An aspartate, set in a loop beside a phenylalanine, is the landmark of this largely hydrophobic site on the chaperone FimC from the Klebsiella/Raoultella group. Here a 78-residue minibinder is varied against it. Every structure, gain, loss and neutral effect is a computational estimate, not a measurement.

Target sequence: MHGDPESAWQQLKFKQAAHRLTVHNPTPYFVSFFTVAVGGKEITEPGMVGPFADKTWPAEGSGTVKWRAINDFGGITDYAQQ

Starting binder: PSRREELQRLFNSLFVELLRQGGTDPRENARRVLRALSDYVEERGGSEDLRELLDRLRDHVERGKRIYKNLRAALAAD

Predicted complex (target, then binder):
Amino acid sequence: MHGDPESAWQQLKFKQAAHRLTVHNPTPYFVSFFTVAVGGKEITEPGMVGPFADKTWPAEGSGTVKWRAINDFGGITDYAQQ
Amino acid sequence: PSRREELQRLFNSLFVELLRQGGTDPRENARRVLRALSDYVEERGGSEDLRELLDRLRDHVERGKRIYKNLRAALAAD
């Protein structure tokens, strides 16, 4: 689904493995992260994930993934979680 | 990584840092990031390609709308 660019950050899909967190962006838009955390442990410099792309980080936490993005206007979104 | 990839990473890191410090003005944040990118390029001897990129980024800031989207897209373009 290719939704509104301002909703792309809500469509991200995360998968956890031992010591790794992978995000898949199913949208045609870049999503820039302000924060990404797994089980309350923040990932250092999460960067951005490109259109239809995956990105993997070393991650020490487990459990709920919470994140905020930087929107197209330079503001910070609300939290999303999985 | 290419120098463009290095600029993209620096852009992301600096913009997030300004937001963490409480910077809420996207235009001012973008101006400060561009200054840092320009300093980085000049320290390394600058190339015509990188200077042209910085000129495009300055134009995106002047346009005012969706500043972060436009900066992001310009840095990612090949």

That aspartate is target Asp72, whose backbone hydrogen-bonds to the backbones of binder Tyr68 and Lys69 in helix 4. From the binder's helix 1, Phe15, Val16, Leu19 and Arg20 cover the patch around target Phe34 and Ile70. Each mutant is made from the template, meaning the best design so far, and compared with it.

## Mutant 1

What do Asn12Trp, Val16Met and Ile67Arg do to affinity for the target?

Prediction: They reduce it greatly.

In the template, Val16 rests on target Phe34, while Asn12 grazes target Gly47 and Met48, and Ile67 grazes target Asp72. Three larger side chains may crowd the interface, but the mutant has no reliable pose to inspect.

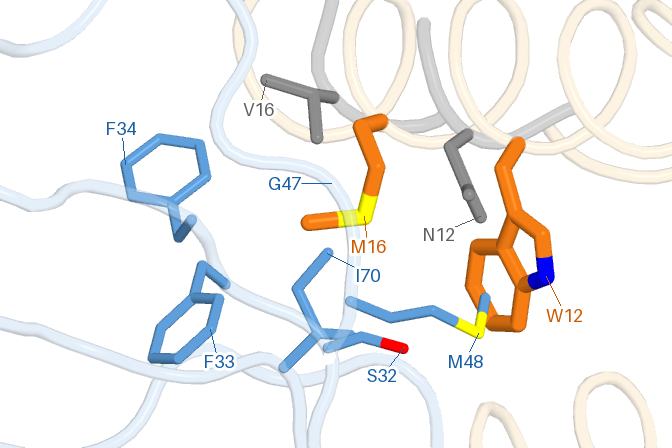
Val16Met and Asn12Trp, overlaid on the template's pose near target Phe34 and Met48, with old side chains gray, new ones orange and target residues blue. Throughout, dashed lines are the polar contacts of just the one model drawn; only those that persist from model to model count as bonds in the text.

## Mutant 2

What do Pro26Val, Tyr68Lys and Lys69Arg do to the strength of the complex?

Prediction: They weaken it severely.

The template's Pro26 lies against target Phe73 and Gly74, Tyr68 against target Ser32, Ile70 and Gly74, and Lys69 against target Asp72. The mutant cannot be placed with confidence. Trading a broad ring for charged lysine on a greasy surface is one plausible cause.

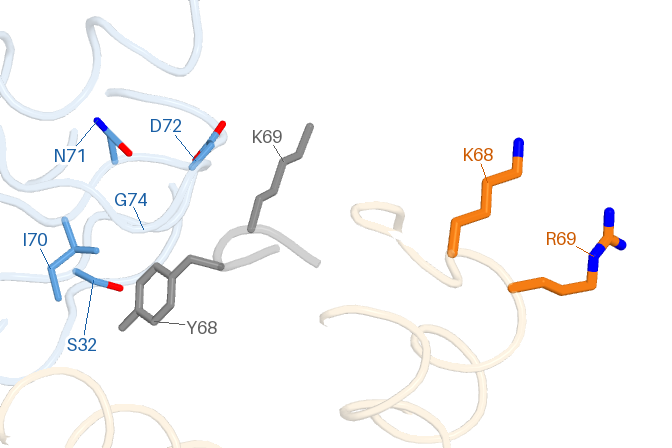
Tyr68Lys and Lys69Arg, overlaid on the template's pose near target Ile70 and Asp72.

## Mutant 3

Would Asn12Asp and Leu75Phe make the design bind any differently from the template?

Prediction: Yes, more strongly.

Where Asn12 only brushes the surface, Asp12 hydrogen-bonds to target Ser32 and leans on target Met48. A carboxylate is a good acceptor for a serine hydroxyl. Binder Phe75 makes no lasting contact, so Asp12 looks the likelier contributor, though neither is tested alone. Both substitutions enter the template.

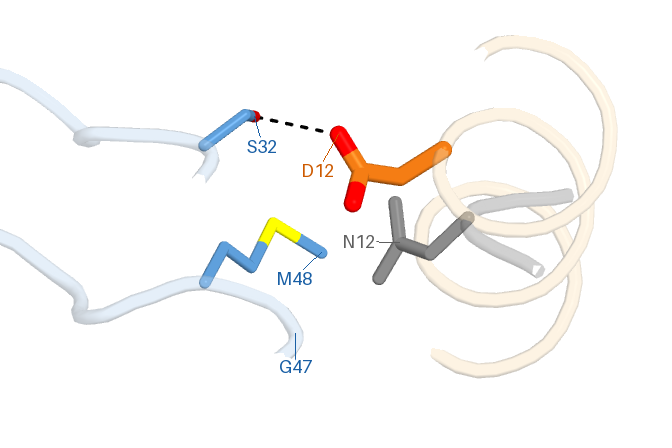
Asn12Asp beside target Ser32, Gly47 and Met48.

## Mutant 4

Should we worry about what Leu19Met and Arg20Ile do to binding?

Prediction: Yes, it becomes far weaker.

The template's Leu19 touches target Phe34 and Ile76, and Arg20 both lies against that phenylalanine and hydrogen-bonds to its backbone. An isoleucine side chain cannot donate such a bond, which may matter, although no trustworthy pose emerges.

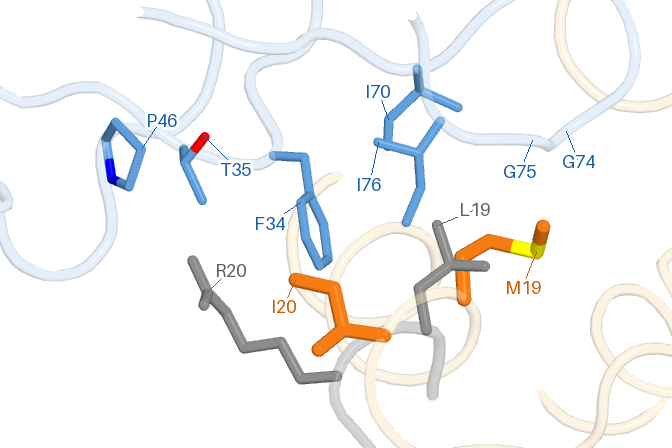
Leu19Met and Arg20Ile, overlaid on the template's pose near target Phe34 and Ile76.

## Mutant 5

Consider Arg9Met with Tyr68Ile: better binder, worse binder, or equivalent?

Prediction: A far worse binder.

In the template, Arg9 touches target Met48, and Tyr68 spans target Ile70, Asp72 and Gly74. The mutant's placement is uncertain. Both replacements are hydrophobic, which suggests that greasiness alone cannot stand in for shape and reach.

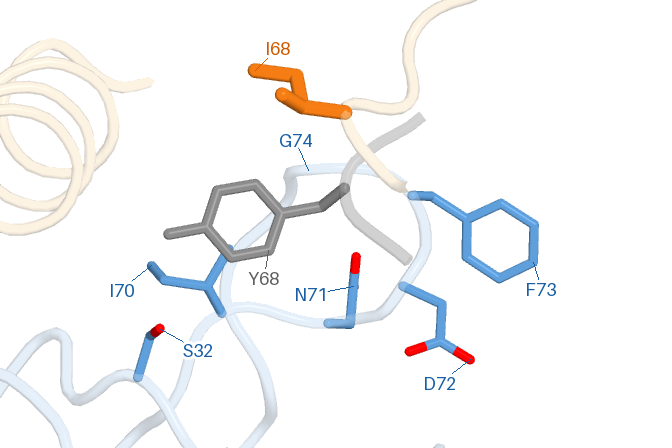
Tyr68Ile, overlaid on the template's pose near target Ile70, Asp72 and Gly74.

## Mutant 6

Do Arg20Val, Lys65Ala and Lys69Thr tighten or loosen the modelled complex?

Prediction: They loosen it greatly.

These substitutions shorten three side chains that reach target Phe34, Phe73 and Asp72, respectively, and remove their positive charges. No dependable pose results. The loss of Arg20's hydrogen bond is again a possible cause.

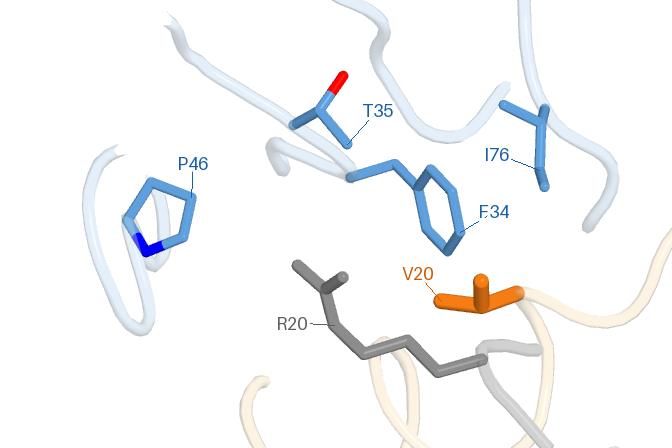
Arg20Val, overlaid on the template's pose near target Phe34 and Thr35.

## Mutant 7

How does affinity respond to Gln8Tyr, Phe15Leu and Lys65Arg?

Prediction: It falls.

Tyr8 keeps glutamine's contacts with target Phe30 and Met48. Leu15, however, only skims target Ile70, where Phe15 covers both it and target Gly74, and Arg65 largely slips off target Phe73. Binder Arg9 also comes near the like-charged target Lys55. Thinner packing probably contributes to the loss.

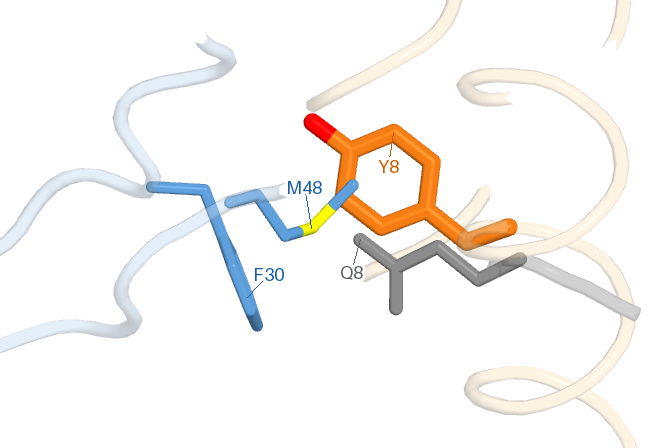
Gln8Tyr beside target Phe30 and Met48.

## Mutant 8

What happens to the strength of the complex with Gln8Asp, Arg66Leu and Arg72His?

Prediction: It weakens.

The template's Arg66 forms salt bridges with target Glu6 and Asp72, and its Arg72 pairs with that same aspartate and bonds to the backbone of target Phe30. Leu66 and His72 offer only packing, on target Phe73 and Met48 respectively, while Asp8 loses target Phe30. Shedding positive charge beside acidic residues may be part of the cost.

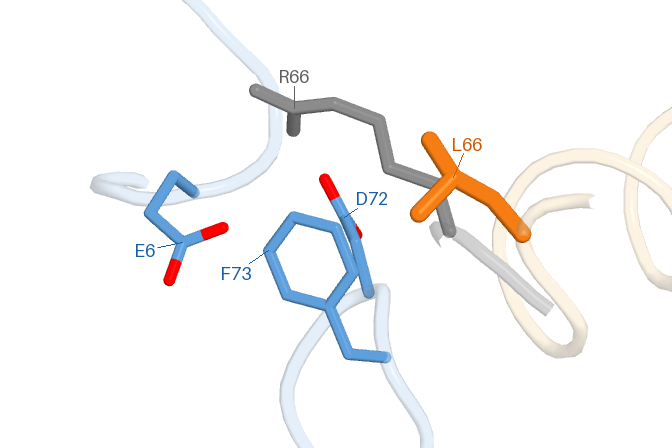
Arg66Leu beside target Glu6, Asp72 and Phe73.

## Mutant 9

Would a binder with Asp12Ser, Phe15Leu and Arg20Lys hold the target any differently?

Prediction: Yes, more weakly.

Ser12 touches target Gly47 but lacks the hydrogen bond to target Ser32. Leu15 keeps target Ile70 but loses Gly74. Lys20 still lies on target Phe34 without bonding to its backbone, so keeping the charge does not preserve everything arginine does. Any of these losses could contribute.

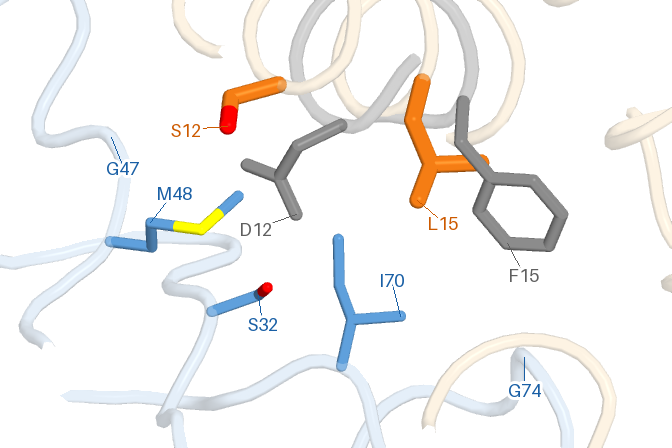
Asp12Ser and Phe15Leu beside target Ser32, Gly47, Ile70 and Gly74.

## Mutant 10

Are Val16Ala and Lys65Pro any cause for concern?

Prediction: Yes, binding worsens sharply.

Val16 sits against target Phe34 and Ile70, which alanine's lone methyl group scarcely reaches. Pro65 retains lysine's contact with target Phe73, but binder Gln8 and Arg9 lose target Met48. An underfilled hydrophobic patch is a reasonable explanation, though proline may also constrain the binder's loop.

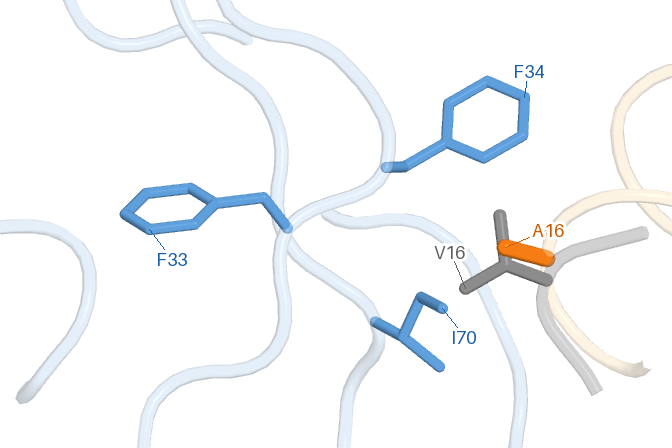
Val16Ala beside target Phe33, Phe34 and Ile70.

## Mutant 11

Take Pro26Ile, Arg66Thr and Tyr68Gln: is the binder better, worse or equivalent?

Prediction: Much worse.

All three original residues touch the target loop running from Asp72 to Gly74. The mutant finds no convincing pose, perhaps because a rigid proline, a charge partner and an aromatic ring leave that loop together.

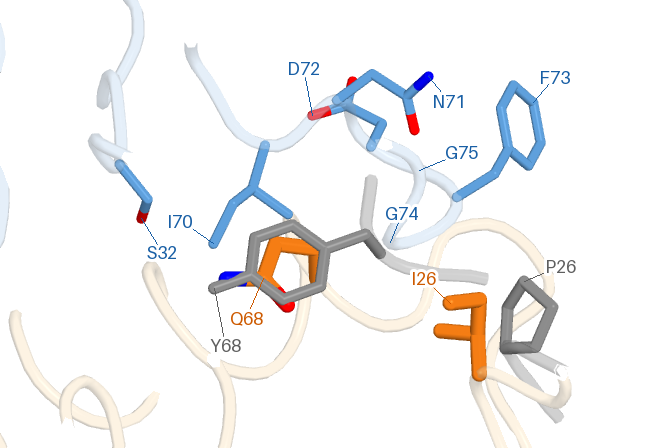
Tyr68Gln and Pro26Ile with target Ile70, Asp72, Phe73 and Gly74.

## Mutant 12

Is the computed complex tighter or looser with Phe15Gly, Pro26Ala and Lys65Arg?

Prediction: Far looser.

The template's Phe15, Pro26 and Lys65 together cover target Ile70, Phe73 and Gly74. Glycine removes a whole ring and tends to destabilize helices, while alanine trims the proline's surface. These are only candidate causes, since the mutant's contacts cannot be established.

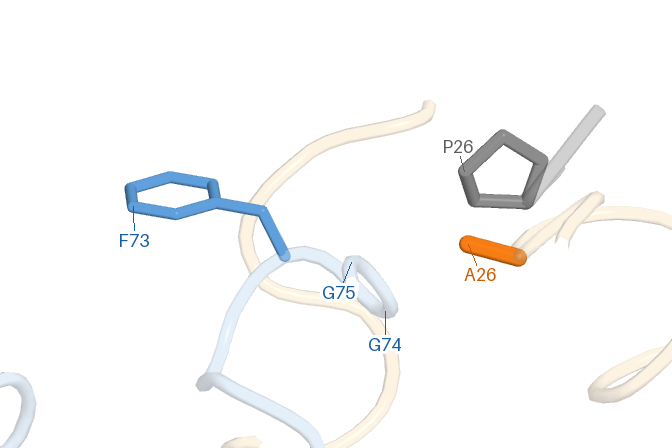
Pro26Ala with target Phe73, Gly74 and Gly75.

## Mutant 13

What do Ser13Arg, Phe15Tyr and Lys69Arg do to affinity?

Prediction: They raise it.

Tyr15 gives up phenylalanine's packing on target Ile70 but stays on target Gly74 and hydrogen-bonds to its backbone, as an added hydroxyl allows. Arg69 keeps the backbone bond to target Asp72, adds a salt bridge with it and touches target Pro5. Arg13 just reaches target Glu45, whereas serine has no stable contact.

The new polar bonds plausibly help, but Lys69Arg also occurs in mutant 2, so it guarantees nothing. All three substitutions join the template.

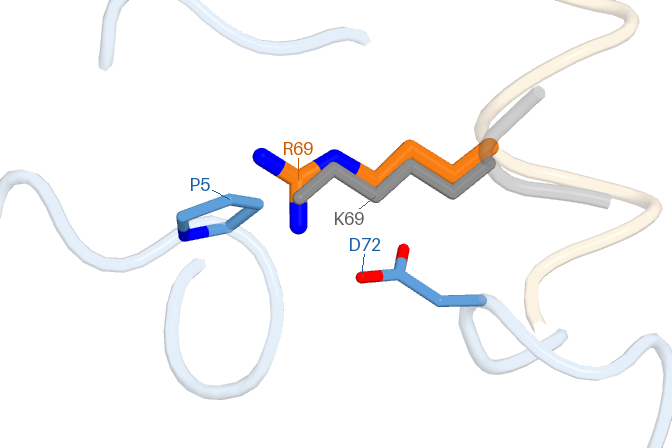
Lys69Arg beside target Pro5 and Asp72.

## Mutant 14

How do Gln8Phe, Arg66Pro and Asn70Phe affect the strength of the complex?

Prediction: They strengthen it.

Phe8 meets target Phe30 and Met48 as glutamine does, but its nonpolar ring probably suits them better. Pro66 preserves the packing on target Asp72 and Phe73, and in this template Arg66 has no salt bridge to lose. Binder position 70 makes no consistent contact before or after.

Elsewhere, binder Glu5 reaches target Phe30 and binder Arg72 gains a salt bridge with target Asp72, while some packing on target Phe73 and Gly74 disappears. The three substitutions are carried forward together.

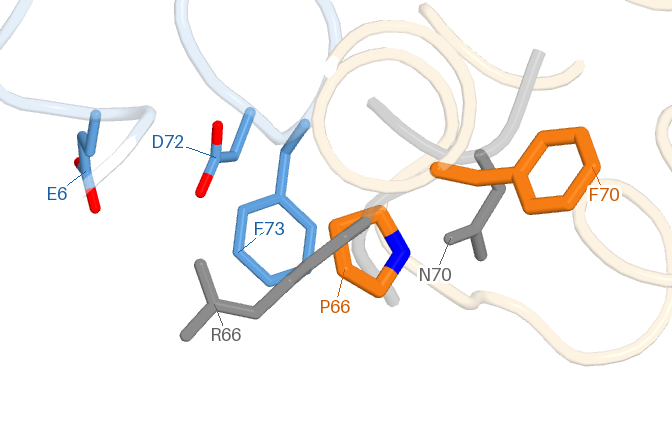
Arg66Pro and Asn70Phe with target Glu6, Asp72 and Phe73.

## Mutant 15

Would Arg9Gly, Pro66Phe and Ala77Arg change how the template binds?

Prediction: Yes, it binds much more weakly.

The template's Ala77 nestles against target Pro28, Pro51 and Phe52, with a backbone hydrogen bond to the first. Arg77 loses all of this, perhaps because it is too bulky. Gly9 nearly loses target Met48, and Phe66 keeps target Phe73 but not Asp72.

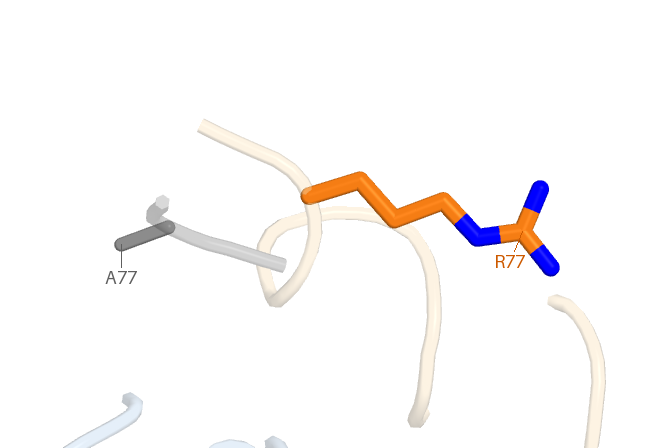
Ala77Arg, with the old binder overlaid on the new pose and no target residue near enough to draw.

## Mutant 16

Need we worry about binding with Leu18Ile, Gly45Asn and Asp78Gln?

Prediction: No, it stays about the same.

None of these binder positions holds a steady contact with the target before or after, which fits the neutral result. The template is unchanged.

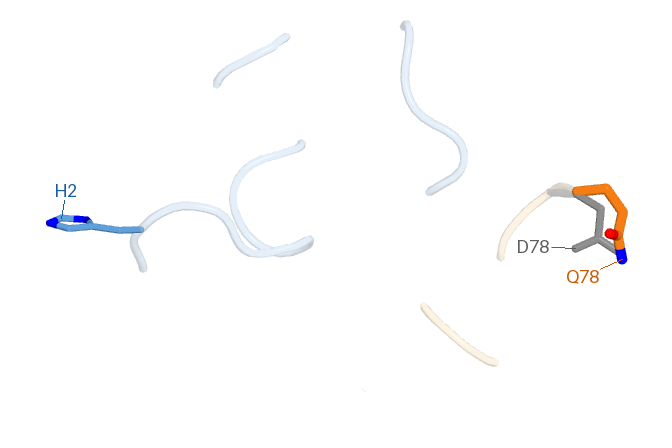
Asp78Gln with target His2.

## Mutant 17

Weigh up Phe8Ile, Pro66His and Tyr68Ile: better, worse or equivalent?

Prediction: A far worse binder.

Ile8 loses the ring's contacts with target Phe30 and Met48. His66 and Ile68 retain their predecessors' partners, so their own contacts do not explain the drop. Other binder residues do let go: Arg69 loses its backbone bond to target Asp72, Arg9 leaves target Met48 and Ala76 leaves target Tyr29, suggesting a wider disturbance.

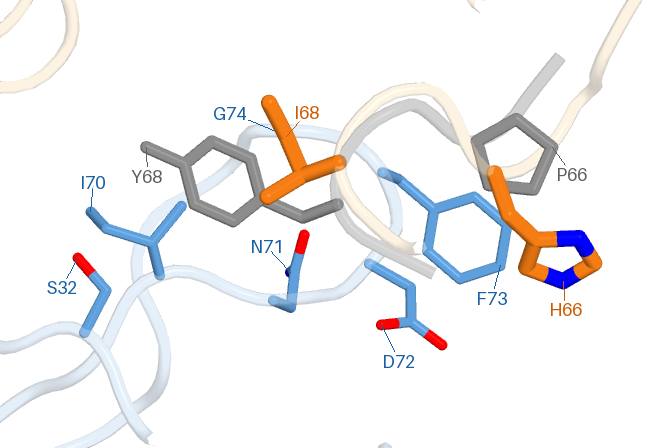
Tyr68Ile and Pro66His beside target Ile70, Asp72 and Phe73.

## Mutant 18

In the model, do Arg20Gln, Tyr68Thr and Ala76Val tighten or loosen the complex?

Prediction: They loosen it drastically.

Gln20 touches target Phe34 without arginine's hydrogen bond. Thr68 adds hydrogen bonds to target Asn71 and Asp72 but loses target Ile70, as does binder Val16. Val76 touches target Phe30 instead of Tyr29. The added bonds apparently cannot repay what is lost.

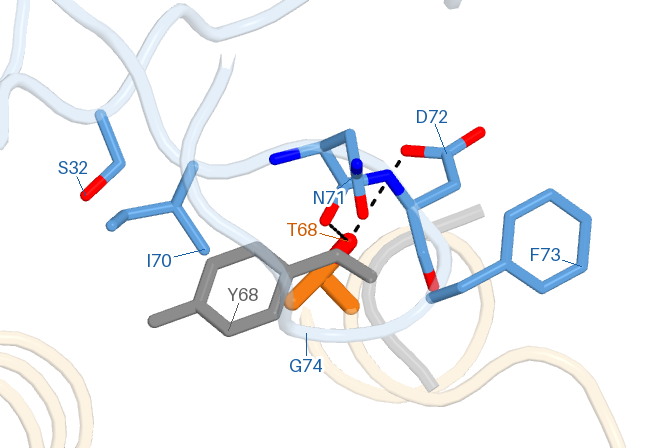
Tyr68Thr beside target Ile70, Asn71 and Asp72.

## The resulting design

The best design is mutant 14, predicted to bind far better than the start. It carries Gln8Phe, Asn12Asp, Ser13Arg, Phe15Tyr, Arg66Pro, Lys69Arg, Asn70Phe and Leu75Phe. In its confidently modelled interface, Arg13 forms a salt bridge with target Glu45, and Phe75 now rests on target Phe30.

Final binder: PSRREELFRLFDRLYVELLRQGGTDPRENARRVLRALSDYVEERGGSEDLRELLDRLRDHVERGKPIYRFLRAAFAAD

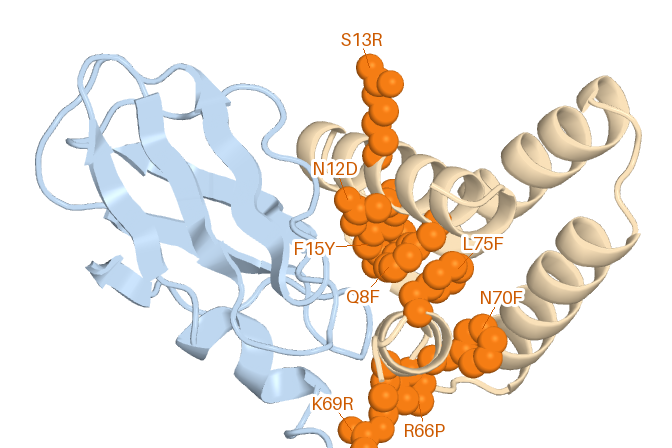
The final complex, with the target pale blue, the binder pale orange and side chains that differ from the start as orange spheres.

## What does this target want from a binder?

Because the substitutions come in groups, each preference is an inference. Along helix 1, the predictions favor phenylalanine at 8 against target Phe30 and Met48, and the hydrophobic Val16 and Leu19 against target Phe34. Hydrogen bonds frame this packing: Asp12 to target Ser32, Tyr15 to the backbone of target Gly74, and Arg20 to the backbone of target Phe34.

Around target Asp72, they favor backbone hydrogen bonds from binder positions 67 to 69, with proline at 66, tyrosine at 68 covering target Ile70, and arginines at 69 and 72 supplying salt bridges. Near the binder's end, a small alanine at 77 fits against target Pro28, Pro51 and Phe52.

The predictions disfavor every mutant that replaces binder Arg20, Pro26 or Tyr68, as well as those that shrink positions 15 or 16 or put arginine at 77. They favor keeping the hydrophobic surface filled and adding polar bonds around it.